The antibody fragment described here covers a mostly helical surface of endonuclease III from Bacillales. Its heavy chain lies over a patch where acidic side chains mix with a phenylalanine and a tryptophan, while its light chain rests on neighbouring helices and the loop between them. All structures and binding effects below are computed predictions, not experimental measurements.

Target sequence: MDKYRLIELLNNCTELFHKTNSLYQETVNNPKNPSPIVSVYLSEIYTLSEKAKLFLAMNEELAHYEITSLFNFWNDVYFELKEVIGQRDRNTSWLYSKFENYKRQHEIVERMLKDQIQQLN

Starting antibody Fv: VH: EVQLVQSGAEVKKPGSSVKVSCKASGGSFRRSAISWVRQAPGQGLEWMGVILPMDGTTNYAQKFQGRVTITADESTSTAYMELSSLRSEDTAVYYCARGASLYSGLLYWGQGTLVTVSS VL: NFMLTQPHSVSESPGKTVTISCTRSSGNIRLGPVQWYQQRPGSAPTTVIYEVKKRLSGVPDRFSGSIDSSSNSASLTISGLKTEDEADYYCQSNDFLTKHLVFGGGTKLTVL

Structure prediction before any mutation:
């Protein structure tokens, strides 16, 4: 198991979480009048998600079902973000629920990857 | 609480088409994924495709690409599967099944619809 | 895409434990979530395990799922076998990139 590739996977997941959380907070705080910049951030997190997914697909020895579940929960958040930002759903309760699932799964994956990296020390 | 109720059995001639319906109740139809899975007599389960009702996104198994069309009507919470150019080997029970997303597992199943293709 | 291979049949006595394997032909078994479905004769399938080891509501805790990376396989384990567990069992996973669903060939469980 390549320690450097585990660190890169952890960094990809962490960057995605940080940027998604920032957009989430901005979106739930201003659901009726989102800043125009949120569309730029929505595109940014999509790119980060694709980078993370492709990295995992090219490094299958790092694969774990908890990480796949993380990307599934992220997909749900991304879809609900589009609905709120696009003014198709002004009720943020679905977005809140999906983000809580994603956040919990991120904490699981973060702990798992940090433990694996530490064991290689 | 989550239920999927399918249309009744059909007998079809080779070369024709069949359209099976799947009415969902409970949960959010708009935010679910509806897959279609068939089972020929004495055989295993075979995935045909899926739809996300929320935006109409579909994904079809390669074997059925060009012959299958899956649609959804949010106003009636109903999904449809149409299979064209029917052959005798298309005789099967057709199931709809509901998952949370395109990548999730199938959590709830319809009762099945027998389609018999005979001359 | 890949194939999922299951034993054609397994049998065991009431009260015992049985394990049904599901081996992925190519690509890592860990790339896709694994589900298990139960189908009694004449009935629609029902979901027992999803996302490798999560039980659907109402499924007894004697049903469990696992993954073994060394054999590139998933397993369904049923402990304390009951005659009502007699059914066909199917595993299923997804292609990580295409999102296509792939079913195993099914396993007939007989409870003697």
């Amino acid at each position: 198991m390549d320690k450097y590739r585990l660190i890169e996977l952890l960094n990809n997941c962490t960057e995605l979480f940080h940027k998604t959380n920032s957009l989430y907070q901005e979106t739930v705080n201003n659901p009726k009048n989102p800043s125009p910049i949120v569309s730029v951030y929505l595109s940014e997190i999509y790119t980060l998600s694709e980078k993370a997914k492709l990295f995992l697909a090219m490094n299958e020895e790092l694969a774990h079902y908890e990480i796949t579940s993380l990307f599934n929960f992220w997909n749900d958040v991304y879809f609900e973000l589009k609905e709120v930002i696009g003014q198709r759903d002004r009720n943020t309760s679905w977005l809140y629920s999906k983000f809580e699932n994603y956040k919990r799964q991120h904490e699981i994956v973060e702990r798992m990857l940090k433990d694996q990296i530490q064991q290689l020390n | 609480e989550v239920q999927l109720v399918q249309s009744g059995a059909e007998v079809k001639k080779p070369g024709s088409s069949v359209k099976v319906s799947c009415k969902a109740s409970g949960g959010s139809f708009r935010r679910s994924a509806i897959s279609w899975v068939r089972q020929a007599p004495g055989q295993g389960l075979e995935w045909m495709g899926v739809i996300l009702p929320m935006d109409g996104t579909t994904n079809y198994a390669q074997k059925f690409q060009g012959r299958v069309t899956i649609t959804a009507d949010e106003s009636t919470s109903t999904a449809y599967m149409e299979l064209s150019s029917l052959r005798s080997e298309d005789t099967a029970v057709y199931y709809c099944a509901r998952g949370a997303s395109l990548y999730s597992g199938l959590l709830y199943w319809g009762q099945g619809t027998l389609v018999t293709v005979s001359s | 895409n890949f194939m999922l291979t299951q034993p054609h049949s397994v049998s065991e006595s009431p009260g015992k434990t049985v394990t049904i394997s599901c081996t992925r032909s190519s690509g890592n078994i860990r790339l896709g979530p694994v589900q298990w479905y139960q189908q009694r004769p004449g009935s629609a399938p029902t979901t027992v395990i999803y996302e490798v080891k999560k039980r659907l509501s109402g499924v007894p805790d004697r049903f469990s799922g696992s993954i073994d990376s060394s054999s590139n396989s998933a397993s369904l384990t049923i402990s304390g076998l009951k005659t009502e567990d007699e059914a066909d069992y199917y595993c299923q996973s997804n292609d990580f990139l295409t999102k296509h669903l792939v079913f195993g060939g099914g396993t007939k469980l007989t409870v003697l």

Antibody residues carry the prefix H: (heavy) or L: (light), and target residues have none. Numbering is sequential along each chain. Each design is compared with the parent sequence, the best found so far.

## Design 1: H:D55F

H:D55, in CDR-H2, lies against the target's F79. Swapping it for phenylalanine gives much lower predicted affinity, and the parent sequence stays. The complex cannot be modelled reliably, so contacts offer no explanation, although a bulky ring may fit poorly where a short, charged side chain sat.

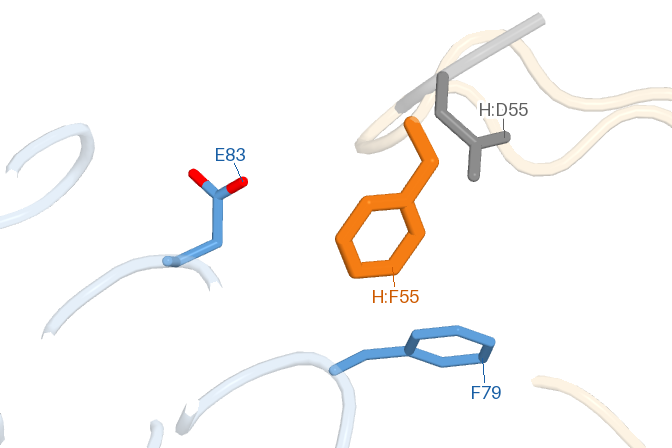
H:D55F near target F79 and E83, with the old side chain gray, the new one orange and target residues blue. Each close-up shows one of several predicted models, with close polar atoms joined by dashes; a bond that most other predictions lack is treated as absent in the text.

## Design 2: L:R30I

L:R30, in CDR-L1, hydrogen-bonds to the backbone of E61 and A63 and rests on A63 and H64. With isoleucine here, the design underperforms in silico and is set aside.

L:I30 touches H64 and Y65 and makes a backbone hydrogen bond with Y65, but a hydrocarbon side chain cannot replace arginine's hydrogen bonds. L:N28 and L:L31 also lose contacts with E60, suggesting that the loop sits less well.

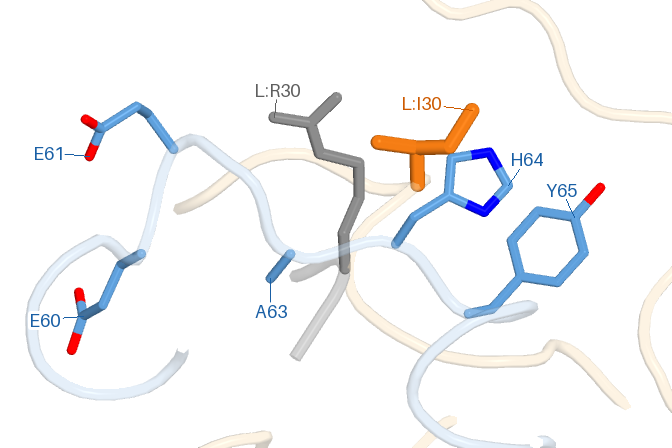
L:R30I with target E60, E61, A63, H64 and Y65.

## Design 3: H:R31G

H:R31, in CDR-H1, forms salt bridges with E80 and D89 and lies against E80 and W94. Glycine removes this side chain entirely. Predicted affinity falls sharply, and the swap is dropped. No dependable binding arrangement emerges, but losing both charge pairing and packing is a plausible cause.

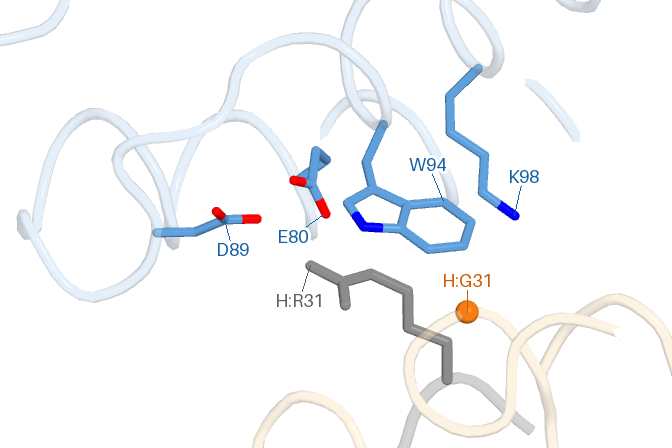
H:R31G with target E80, D89, W94 and K98.

## Design 4: H:S101N

H:S101, in CDR-H3, only grazes D76. The asparagine version outperforms the parent sequence in silico and replaces it.

H:N101 hydrogen-bonds to D76 and packs against it, probably because its amide reaches farther than serine's hydroxyl. In addition, H:L102 now meets F79, and H:R30 no longer sits close to the similarly charged R88.

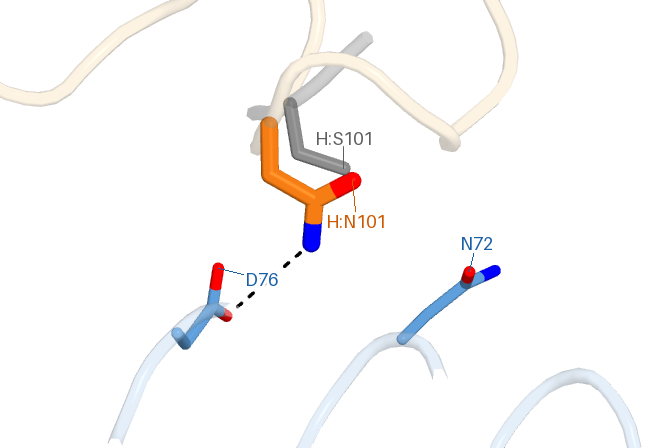
H:S101N beside target N72 and D76.

## Design 5: L:F96L

L:F96, in CDR-L3, spreads across K53, L56, A57, T68 and F71. Leucine leaves predicted affinity about the same, so the parent sequence keeps phenylalanine.

L:L96 holds on to L56 and A57, L:L97 gains contact with L54, and L:K99 comes near the positive K53. The new packing may offset the losses, and an aromatic ring appears dispensable here.

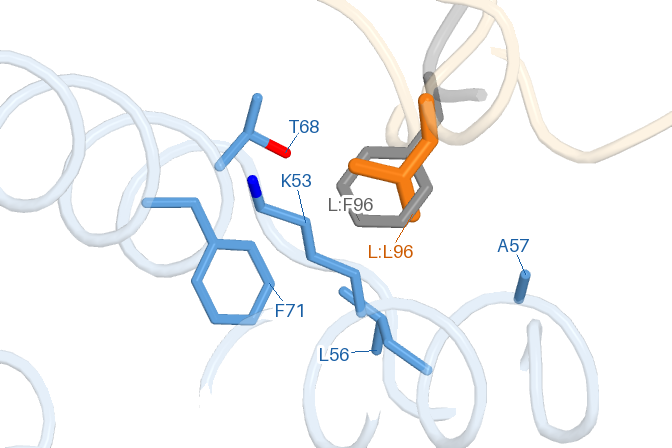
L:F96L among target K53, L56, A57, T68 and F71.

## Design 6: H:L102I/L:N28H/L:F96Y

H:L102 touches F79, L:N28 packs and hydrogen-bonds with E60, and L:F96 covers the patch around L56 and F71. Swapping all three makes the design underperform by a wide margin in silico, and none is kept.

H:I102 has no lasting contact, while L:H28 and L:Y96 merely brush the old partners. CDR-H2 loses packing on F79 and E83, although L:I67 reaches Y65. Both chains seem to loosen, and no single swap can be blamed.

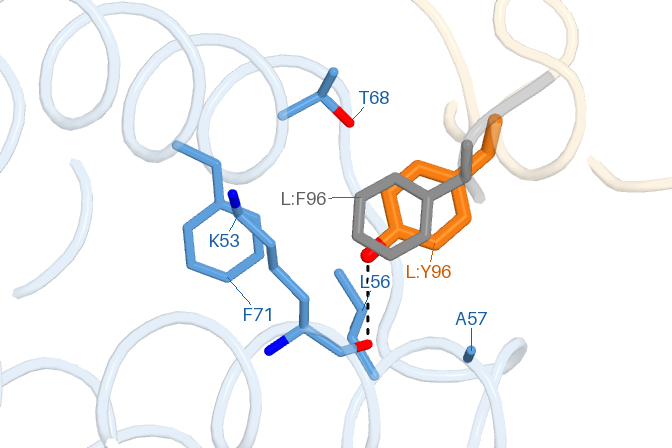
L:F96Y among target K53, L56, A57, T68 and F71.

## Design 7: H:D55F

In the current parent sequence, H:D55 touches F79 and also forms a salt bridge with K82. Phenylalanine, tried in this setting, again yields far lower predicted affinity and is discarded.

H:F55 still meets F79, but the salt bridge is gone, H:M54 and H:L102 lose F79, and H:Y103 loses N75. The ring probably crowds its neighbours while sacrificing a useful charge.

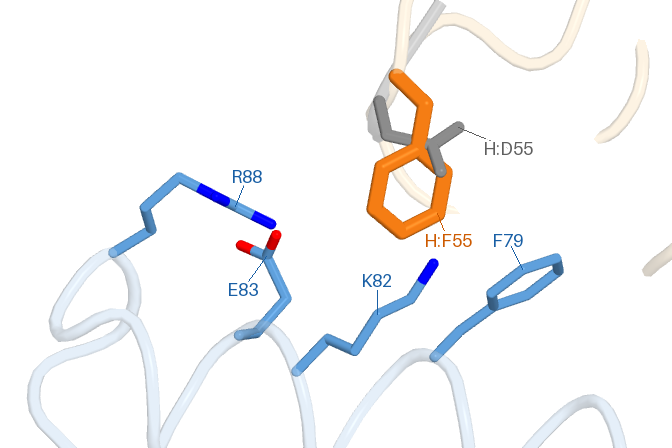
H:D55F with target F79, K82, E83 and R88.

## Design 8: L:R30N

L:R30 hydrogen-bonds to the backbone of E61 and A63, rests on A63 and H64, and now pairs backbone to backbone with Y65. With asparagine, predicted affinity is higher, and this design becomes the parent sequence.

L:N30 keeps the packing on A63 and H64, and its backbone hydrogen-bonds to T68. A compact polar residue may let CDR-L1 settle against the target loop more comfortably than arginine or isoleucine does.

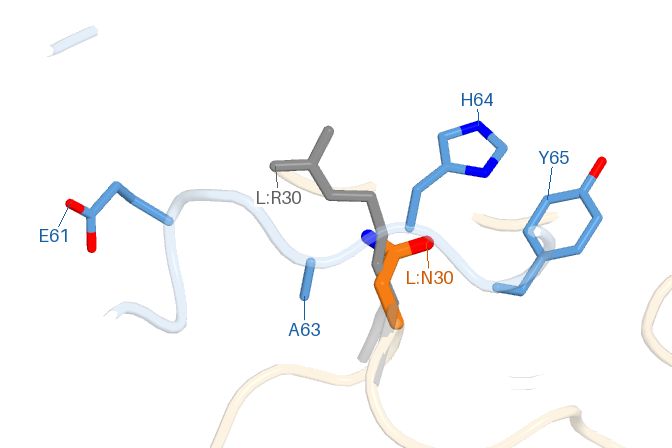
L:R30N beside target E61, A63, H64 and Y65.

## Design 9: H:Y103T/L:N30G/L:L97K

H:Y103 lies against N75 and F79, L:N30 contacts A63, H64 and T68, and L:L97 touches A57. The combination underperforms in silico, leaving the parent sequence unchanged.

H:T103 hydrogen-bonds to N72 and L:G30 to the Y65 backbone, but L:K97 finds no stable partner. Packing on D76 and L56 is lost elsewhere, as is the bond from L:L31 to T68. Reduced packing probably outweighs the new bonds, though the swaps' effects cannot be separated.

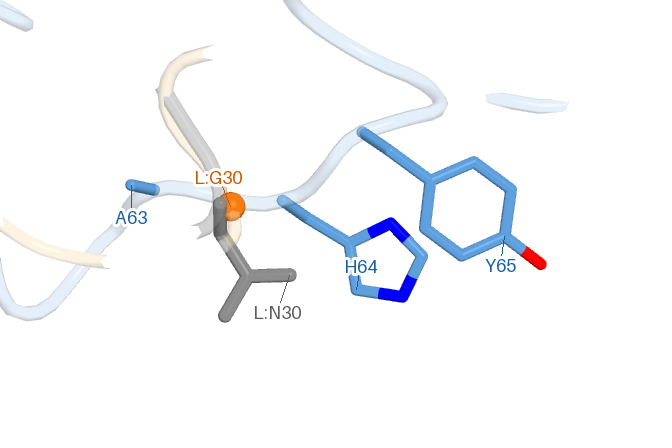
L:N30G beside target A63, H64 and Y65.

## Design 10: H:R31I

H:R31 pairs with E80 and D89 while leaning on W94; isoleucine offers nonpolar bulk in its place. Predicted affinity is much lower, so arginine stays.

H:I31 retains W94 but neither salt bridge. In the light chain, L:I67 gains Y65 and L:N28 loses packing on E60. Covering the tryptophan alone appears insufficient.

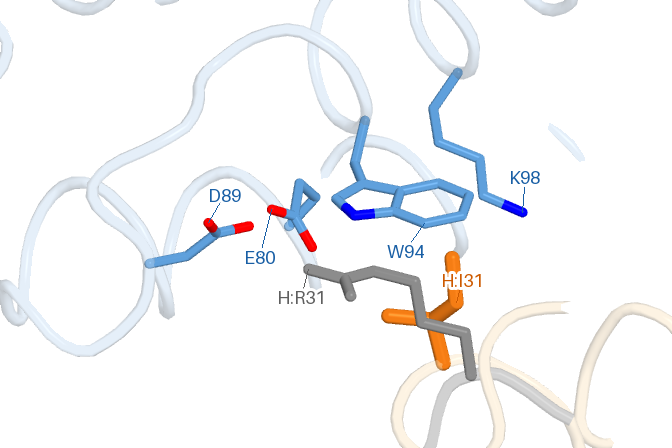
H:R31I with target E80, D89, W94 and K98.

## Design 11: L:N30I

L:N30 rests on A63 and H64, with its backbone bonded to T68. Isoleucine underperforms the parent sequence in silico and is not carried forward.

L:I30 touches A63, H64 and Y65, yet both it and L:L31 lack the bond to T68. L:N28 also loses A63, and H:N101 loses packing on D76. As in design 2, a side chain branched near the backbone may unsettle its neighbours.

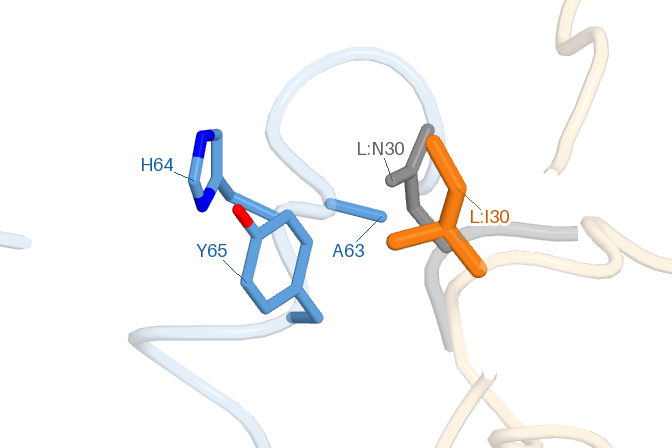
L:N30I beside target A63, H64 and Y65.

## Design 12: H:R30Y/H:T57I/L:H100Q

H:R30 forms a salt bridge with E83, H:T57 skims F79, and L:H100 has no consistent target contact. Together the swaps raise predicted affinity, and all three enter the parent sequence.

H:Y30 both hydrogen-bonds to E83 and lies against it, while H:I57 adds nonpolar packing on F79. L:Q100 still lacks a steady partner, and L:N28 loses packing on E60. The heavy-chain contacts offer a plausible explanation, but no swap is tested alone.

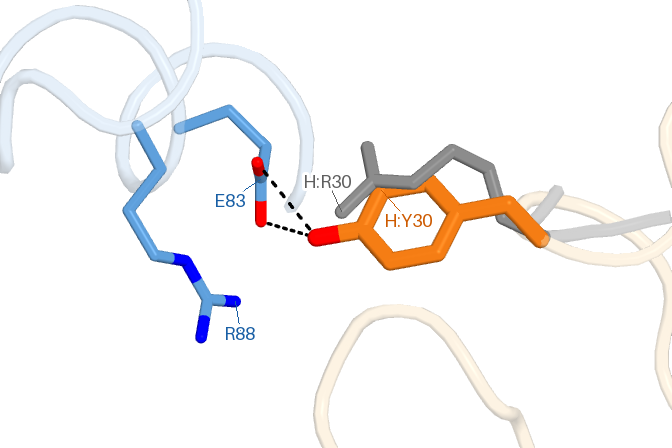
H:R30Y near target E83 and R88.

## Design 13: H:G105A/L:N30G/L:L31F

H:G105 makes no regular target contact. L:N30 engages A63, H64, Y65 and T68, while L:L31 touches L56, E60 and A63 and bonds to T68 through its backbone. In silico, this design underperforms heavily and is dropped.

H:A105 remains unengaged, L:G30 makes only faint contacts, and L:F31 adds A57 but loses the T68 bond. The heavy chain loses some packing on F79 and D76. An altered CDR-L1 might shift the whole antibody, though individual contributions are unresolved.

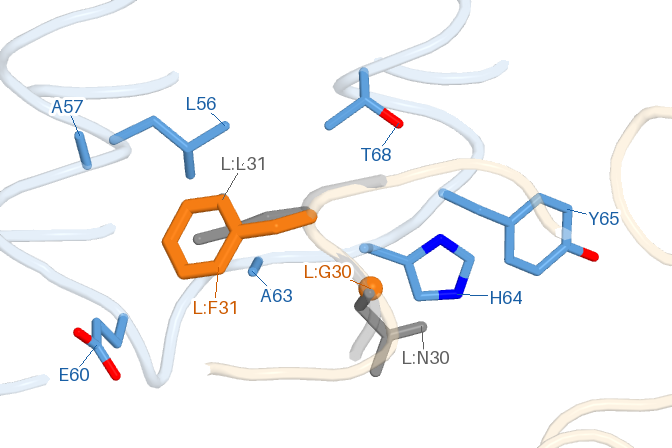
L:N30G/L:L31F with target L56, A57, E60, A63, H64, Y65 and T68.

## Design 14: H:R31Q

H:R31 still bridges E80 and D89 beside W94. Glutamine is shorter and neutral but can donate hydrogen bonds. Predicted affinity is far lower, and the parent sequence stands.

H:Q31 touches only W94, while H:Y30 loses packing on E83 and H:I57 on F79. Alongside glycine and isoleucine, this points to a need for arginine's charge and reach.

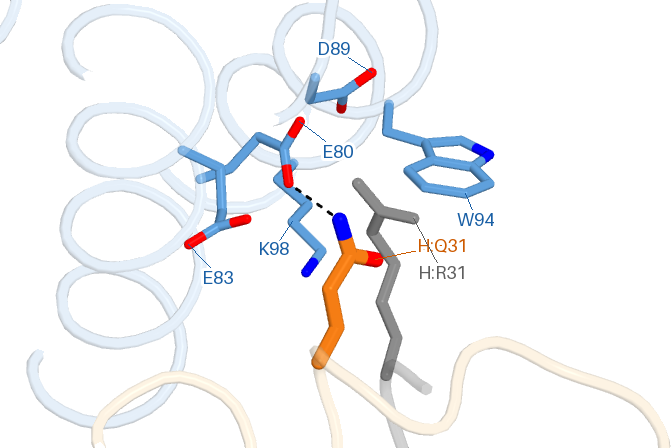
H:R31Q with target E80, E83, D89, W94 and K98.

## What the predictions favor

The best sequence is design 12, which carries H:R30Y/H:T57I/H:S101N/L:R30N/L:H100Q. Its predicted affinity is far higher than that of the starting antibody, and its interface is modelled with confidence.

Final sequence: VH: EVQLVQSGAEVKKPGSSVKVSCKASGGSFYRSAISWVRQAPGQGLEWMGVILPMDGITNYAQKFQGRVTITADESTSTAYMELSSLRSEDTAVYYCARGANLYSGLLYWGQGTLVTVSS VL: NFMLTQPHSVSESPGKTVTISCTRSSGNINLGPVQWYQQRPGSAPTTVIYEVKKRLSGVPDRFSGSIDSSSNSASLTISGLKTEDEADYYCQSNDFLTKQLVFGGGTKLTVL

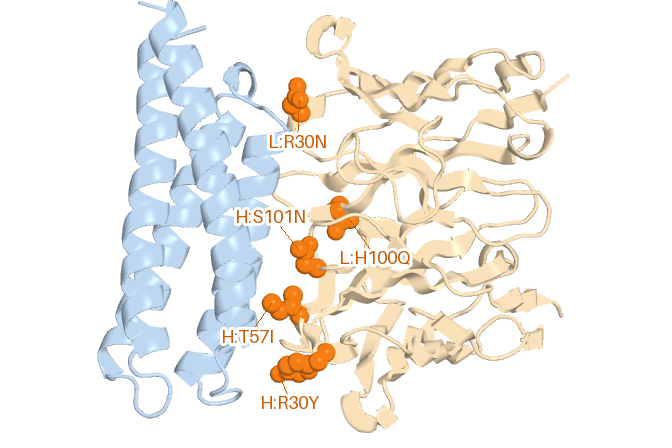
The final complex, with the target pale blue, the antibody pale orange and side chains that differ from the start as orange spheres.

On the heavy chain, the predictions favor complementary charges: arginine at H:31 for E80 and D89, and aspartate at H:55 for K82 and R88. They also favor asparagine at H:101 to reach D76. The best design surrounds F79 with nonpolar H:L52, H:M54, H:I57 and H:L102 and places H:Y30 on E83, although H:I57 and H:Y30 are supported only as part of a combination.

On the light chain, they favor a compact, polar asparagine at L:30, in a loop that keeps L:N28 bonded to E60 and the backbone of L:N30 and L:L31 bonded to T68. Either phenylalanine or leucine at L:96 can cover L56 and A57.

The swaps to avoid, by these predictions, are neutral residues at H:31, phenylalanine at H:55 and isoleucine at L:30. On this surface, added nonpolar bulk tends to lower predicted affinity when it costs hydrogen bonds or salt bridges and displaces neighbouring contacts.